Client: How does the starting design sit on its target, a CheW-like domain-containing protein from Geobacteraceae?

Target: MTAGPQGYLNLLLFSVQGVRFGIEAEQALETALYSGEEAEDLFWLHELLQYRIPVSPYLAPAVVTVGARQGARRRVIIDGMEEIAEYAISDMRPLPAACEKLCLRNGIWGVLPRRGELTLLLDLLALFGRRDQEAPKPPQVDTDDTQGAMQQ

Starting minibinder: MRRRRRRRRRRRRRRRRRRKLRRIFKKLAKELDEDGDEGLLILLKFIQPFYFMGLEEEIEELKKEFEERLKDKDDEARELFEEFLKEFKKAR

The two are predicted to dock like this:
Amino acid sequence: MTAGPQGYLNLLLFSVQGVRFGIEAEQALETALYSGEEAEDLFWLHELLQYRIPVSPYLAPAVVTVGARQGARRRVIIDGMEEIAEYAISDMRPLPAACEKLCLRNGIWGVLPRRGELTLLLDLLALFGRRDQEAPKPPQVDTDDTQGAMQQ
Amino acid sequence: MRRRRRRRRRRRRRRRRRRKLRRIFKKLAKELDEDGDEGLLILLKFIQPFYFMGLEEEIEELKKEFEERLKDKDDEARELFEEFLKEFKKAR
Repeated sequence: MTAGPQGYLNLLLFSVQGVRFGIEAEQALETALYSGEEAEDLFWLHELLQYRIPVSPYLAPAVVTVGARQGARRRVIIDGMEEIAEYAISDMRPLPAACEKLCLRNGIWGVLPRRGELTLLLDLLALFGRRDQEAPKPPQVDTDDTQGAMQQ
Repeated sequence: MRRRRRRRRRRRRRRRRRRKLRRIFKKLAKELDEDGDEGLLILLKFIQPFYFMGLEEEIEELKKEFEERLKDKDDEARELFEEFLKEFKKAR
């Protein structure tokens, strides 16, 4: 005899620069491999999150199209995209009070602890809302210690 | 040749620091877990992603909260946390 249905979320997991993230699959209208294009509606995730240290080149960049309820579409480049899967809501944790303000400012609404690590549950629509209220994006094209020729 | 040697030394130093950080983190997490402090353990785990994102002011706020919550813990947990922060700053 099996238990009845339990609350689950379908999450798209990925990581950027050693930080694990998850978004609800419902936010991802489309996904595609990143082809090297540039556009005004296309953003690197580390830019949206305002990483303040140099970022290594993404290893497996993909583009996620995110739909706003008010119609405008935006695209985000993420790294290390995994297949969409179900995750139990009972395994997710709310933000600790001490982290809440800091996390919500960055679009992070919860965590999924697993095997000693945290996956940060991210709301891309909230993140874009935050960006619309802030200064222009930080400088780009800084080819920090990319060692790109040696790393693959 | 000189560039290659400098890069090798930097990579080895970074790996050694990361291994040390992991050891300190594991010991501290074990202490917090044995005390049943899930909230503190989650706070500790937030330091690493905030560091990779470069959120230094936010990390300082977490450190203050962590130190306040550690006032009633034994000396080992406090010493491990201080050592973790010291090594964490070096890794930056």

Consultant: Mostly through its second helix. Binder Phe46 nestles among target Pro96, Cys99, Cys103, Val111, Leu118 and Leu120, while binder Glu38 forms a salt bridge with target Arg93. The third helix reaches target Ala98 and Leu102. All structures and outcomes here are computed, with no experimental check. Each design is compared with the parent, the best so far.

Client: What does p.Phe52Asp do to the binder?

Consultant: Predicted binding is unchanged, so the parent stays. The ring rests against target Gly18, whereas aspartate only grazes Gln17, Val19, Tyr51 and Ile53. The ring seems dispensable.

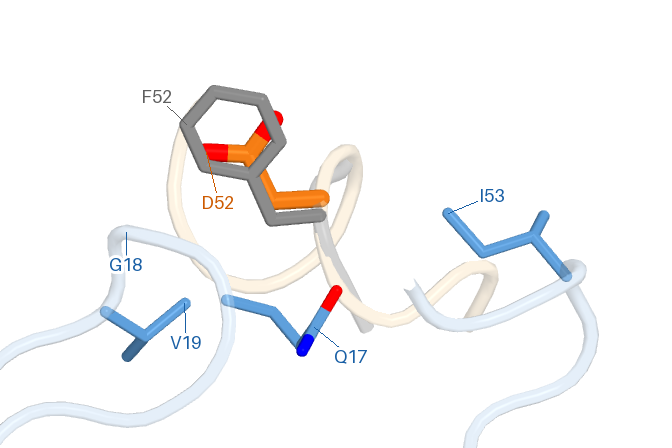
The p.Phe52Asp swap near target Gln17, Gly18 and Val19, with the old side chain gray, the new orange and target residues blue. Dashes in these pictures mark polar contacts in a single prediction; some don't hold up in repeat predictions, and the text doesn't count them.

Client: And p.Leu43Gln, p.Lys45Gln and p.Glu58Arg together?

Consultant: They tie with the parent in silico and are dropped. Binder Gln43 keeps target Pro96 but loses Ala98. Gln45 stays against target Leu118 and hydrogen-bonds to Glu117's backbone, while Arg58 forfeits the salt bridge to target Arg105. Gains and losses may cancel.

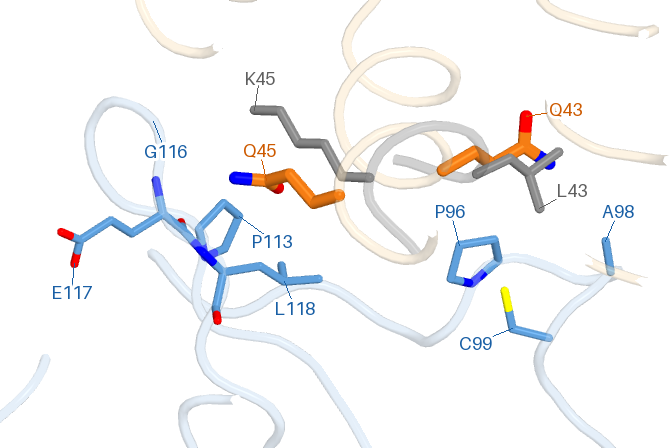
The p.Lys45Gln and p.Leu43Gln swaps beside target Pro96, Glu117 and Leu118.

Client: What about p.Phe50Leu with p.Phe52Thr?

Consultant: The modelled interaction gets much stronger, making this the parent. Binder Leu50 gives up target Leu102 and skims Cys99 and Cys103. Thr52 trades target Gly18 for Val19 and Tyr51, adding a backbone hydrogen bond with target Arg52. Smaller side chains may seat the helix better, though neither swap can take sole credit.

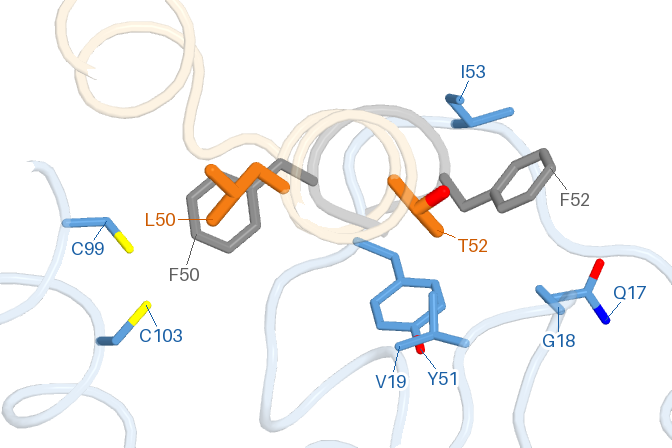
The p.Phe52Thr and p.Phe50Leu swaps near target Val19, Tyr51 and Cys99.

Client: How does p.Lys45Val fare?

Consultant: It underperforms badly in silico and is discarded. The parent's lysine lies along target Leu118 and hydrogen-bonds to Gly116's backbone. With valine, the binder cannot be placed reliably. Unlike lysine or glutamine, its short side chain offers no hydrogen bond, which may be why.

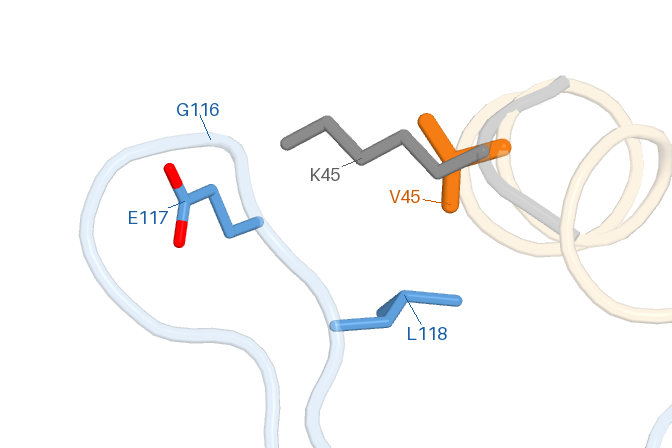
The p.Lys45Val swap beside target Gly116, Glu117 and Leu118.

Client: Suppose we take p.Arg2Pro and p.Lys63Leu?

Consultant: Predicted binding is improved, and both carry forward. These positions, in the binder's first and third helices, make no lasting contact with the target before or after, so contacts don't explain the gain.

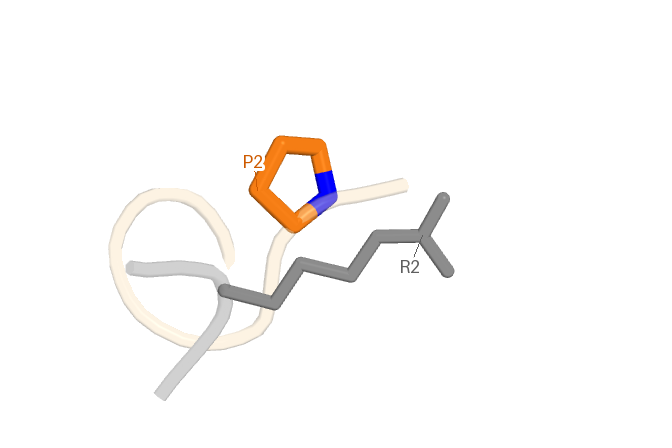
The p.Arg2Pro swap, with the old binder laid onto the new pose and no target residue nearby.

Client: What comes of p.Leu50Lys, p.Glu61Gln and p.Leu62Gln?

Consultant: A far weaker modelled interaction, so the parent stands. The original residues lightly touch target Ala98 or Cys99; afterwards, no dependable pose emerges. Replacing leucines with polar residues beside this nonpolar patch may be costly, but the swaps aren't separated.

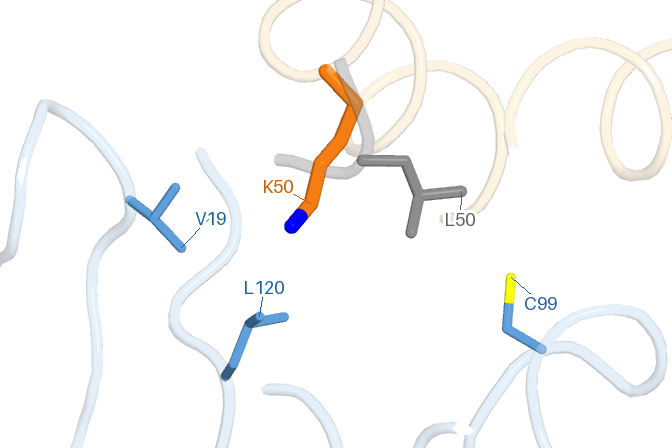
The p.Leu50Lys swap, laid onto the parent's pose, near target Val19, Cys99 and Leu120.

Client: And p.Glu38Leu, p.Thr52Tyr and p.Leu62Gly?

Consultant: This design falls far below the parent in silico and is set aside. Its placement is uncertain. Binder Leu38 cannot form the salt bridge to target Arg93, Tyr52 adds bulk where threonine meets target Gln17 and Val19, and glycine may loosen the third helix. Any could contribute.

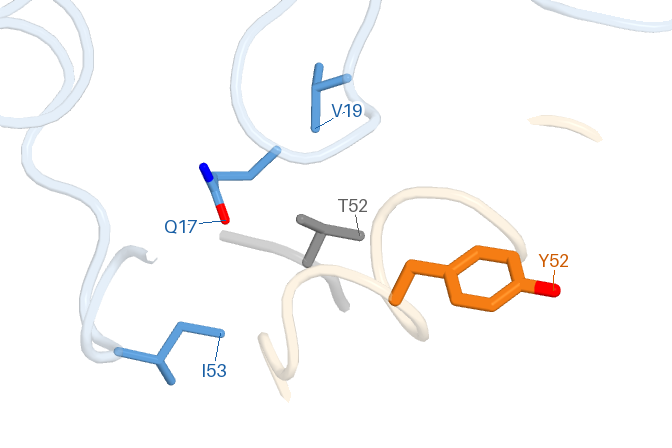
The p.Thr52Tyr swap, laid onto the parent's pose, near target Gln17, Val19 and Ile53.

Client: How about p.Leu40Ala, p.Tyr51Phe and p.Lys89Glu?

Consultant: Predicted binding holds level, and none is kept. Binder positions 40 and 89 stay off the interface, and either ring at 51 just brushes target Ile53, so the hydroxyl appears unnecessary.

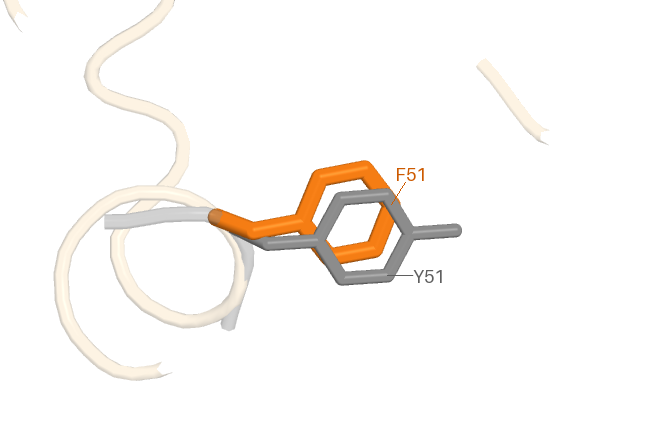
The p.Tyr51Phe swap, with no target residue close enough to show.

Client: What happens with p.Glu58Val?

Consultant: The modelled interaction is about as strong, leaving the parent in place. Valine retains glutamate's contact with target Leu102 and adds Cys99. The pose shifts, and the backbone hydrogen bond with target Arg52 passes from binder Met53 to Thr52. Position 58 apparently needs no charge.

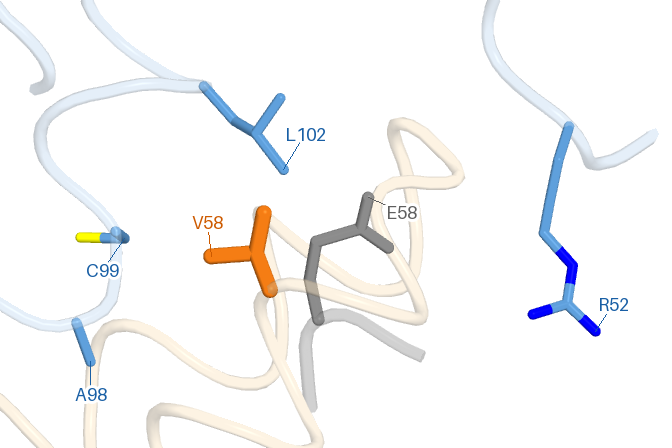
The p.Glu58Val swap near target Arg52, Cys99 and Leu102.

Client: And p.Leu50Glu with p.Leu62Gly?

Consultant: Predicted binding is sharply reduced, so both are dropped. The leucines sit at the edge of target Cys99, and without them the binder finds no convincing position. The new charge, a more flexible helix, or both could be responsible.

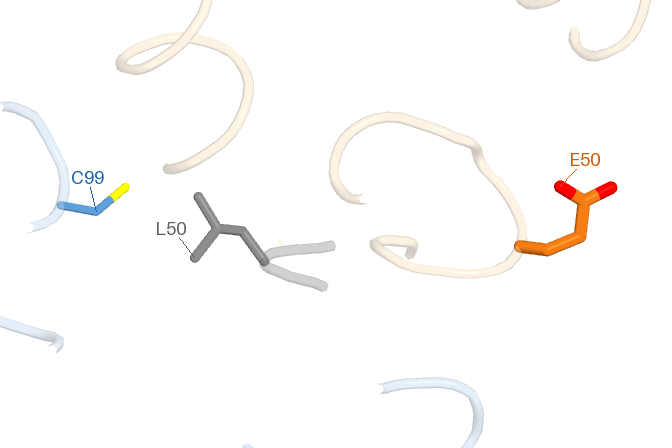
The p.Leu50Glu swap, laid onto the parent's pose, beside target Cys99.

Client: What does p.Glu61Asn give?

Consultant: It outperforms the parent in silico and replaces it. Both side chains only graze target Ala98 from the third helix. Shedding a charge there might help, but the contacts show no clear reason.

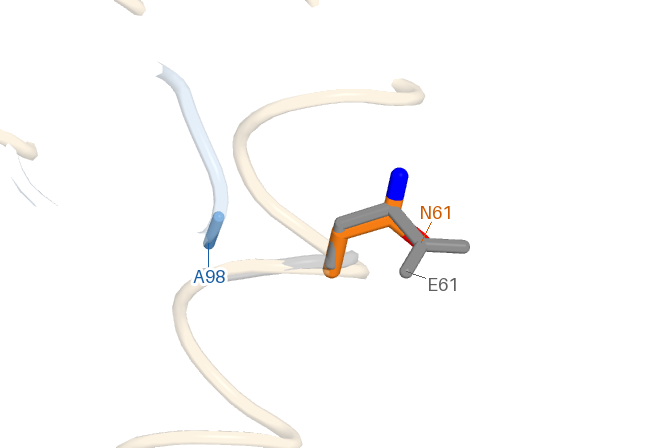
The p.Glu61Asn swap beside target Ala98.

Client: What about p.Phe46Tyr, p.Gln48Glu and p.Leu55Gln?

Consultant: The modelled interaction gets weaker, and the parent stays. Binder Tyr46 loses target Leu95 and Cys103, perhaps because its hydroxyl suits the greasy pocket poorly. Glu48 loses glutamine's hydrogen bond to target Gly18's backbone. In the binder's loop, Gln55 exchanges contact with target Leu102 for hydrogen bonds to Arg105 and Gln50's backbone. The blame can't be apportioned.

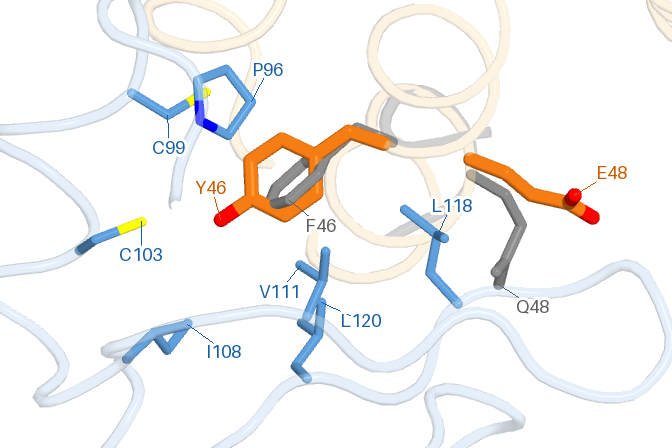
The p.Phe46Tyr and p.Gln48Glu swaps, with target Pro96, Cys103, Val111 and Leu120.

Client: And p.Leu50Arg alone?

Consultant: Predicted binding is greatly reduced, and the swap is rejected. Leucine only skims target Cys99, yet arginine leaves no trustworthy pose. Together with the lysine and glutamate designs, this suggests that the nonpolar surroundings tolerate charge poorly.

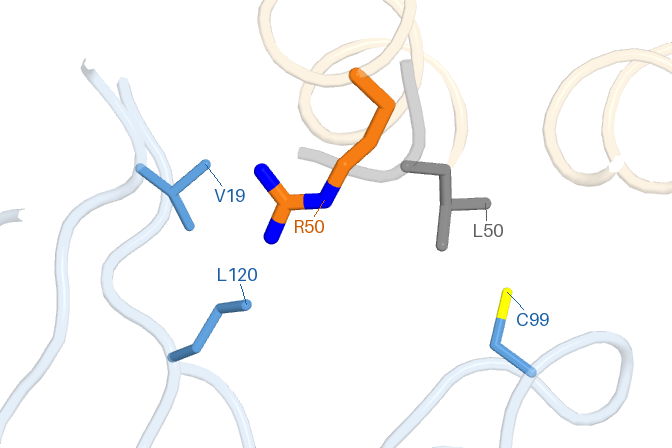
The p.Leu50Arg swap, laid onto the parent's pose, near target Val19, Cys99 and Leu120.

Client: How do p.Gln48Leu and p.Glu58Asn fare?

Consultant: The pair underperforms in silico and isn't kept. Binder Asn58 retains target Leu102 and adds Cys99, but Leu48 loses the hydrogen bond to target Gly18. Since position 58 tolerates valine, that lost bond is the likelier cause, though unproven.

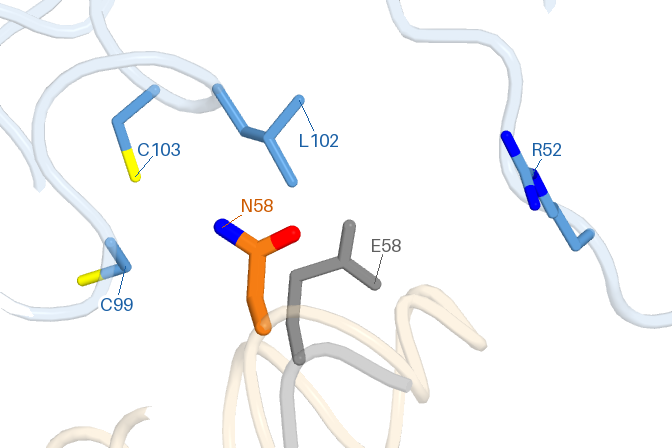
The p.Glu58Asn swap near target Cys99, Leu102 and Cys103.

Client: What about p.Asp33His, p.Ile42Val and p.Glu60Asp?

Consultant: The modelled interaction gets stronger, giving a new parent. Binder Val42 keeps isoleucine's contacts with target Arg93, Val111 and Leu118 but lets go of Pro113. Positions 33 and 60 remain off the interface, so the source of the gain is unclear.

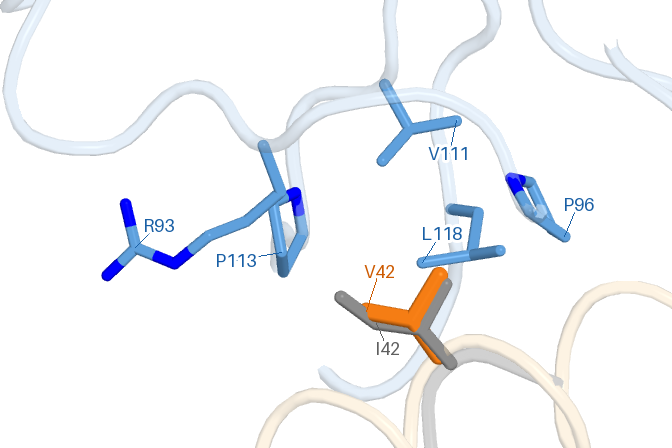
The p.Ile42Val swap among target Arg93, Val111, Pro113 and Leu118.

Client: And p.Lys45Val on this parent?

Consultant: Predicted binding is much reduced, so lysine stays. Valine touches target Leu118 but loses Gly116, hydrogen bond included, and binder Val42 slips off target Arg93. Reaching that target loop again appears important.

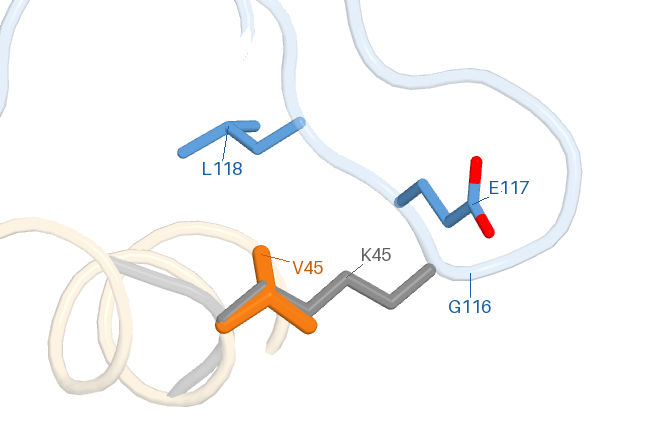
The p.Lys45Val swap near target Gly116 and Leu118.

Client: What do p.Leu41Gln and p.Pro49Leu do?

Consultant: They underperform by a wide margin in silico and are dropped. Binder position 41 remains off the interface. Leu49 meets target Val19 and Leu120 as proline does, but the pose shifts, parting binder Val42, Lys45 and Phe46 from target Arg93, Gly116 and Leu118 respectively. Proline may shape the helix to fit, although its swap isn't isolated.

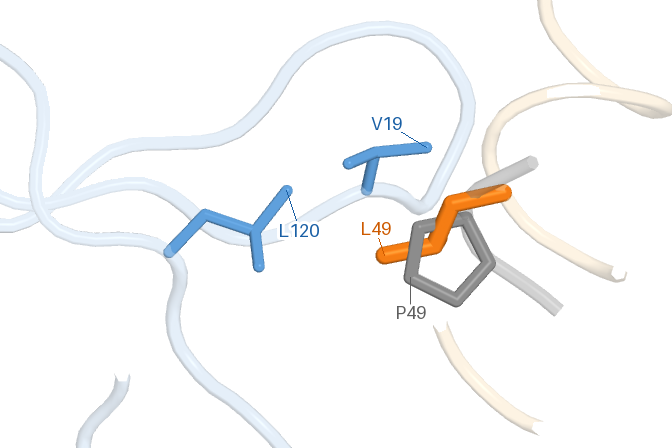
The p.Pro49Leu swap against target Val19 and Leu120.

Client: Which design is best overall?

Consultant: The one combining p.Phe50Leu, p.Phe52Thr, p.Arg2Pro, p.Lys63Leu, p.Glu61Asn, p.Asp33His, p.Ile42Val and p.Glu60Asp. It far outperforms the start in silico, with a confidently predicted interface.

Final sequence: MPRRRRRRRRRRRRRRRRRKLRRIFKKLAKELHEDGDEGLLVLLKFIQPLYTMGLEEEIDNLLKEFEERLKDKDDEARELFEEFLKEFKKAR

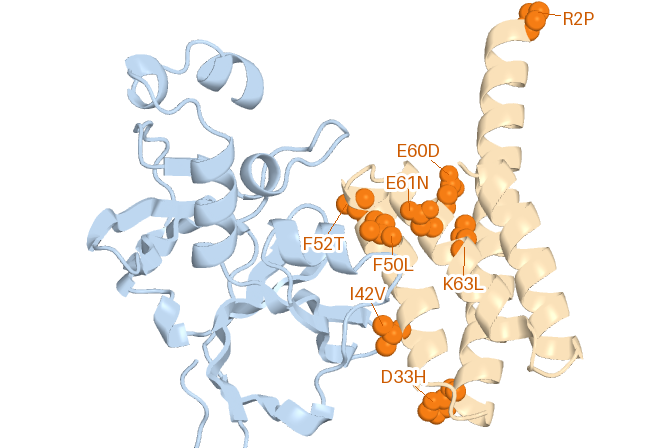
The final complex, with the target pale blue, the binder pale orange and side chains differing from the start as orange spheres.

Client: So what does this target want from a binder?

Consultant: The predictions favor a largely nonpolar helix face centered on binder Phe46, in the pocket between target Pro96, Cys99, Val111 and Leu120. Around it, they favor compact binder residues: Val42 against target Leu118, Pro49 and Thr52 against Val19, and Leu50 beside Cys99. Binder Met53, Leu55 and Leu62 extend the nonpolar surface.

At the rim, they favor a long hydrogen-bond donor at binder position 45, probably glutamine at 48, and neutral asparagine at 61. Binder Glu38 keeps its salt bridge to target Arg93 in the best design, while position 58 is permissive. The clearest things to avoid are charge at 50 and valine at 45. Tyrosine at 46 or 52, leucine at 49 and glycine at 62 are also suspect, but only from combined swaps.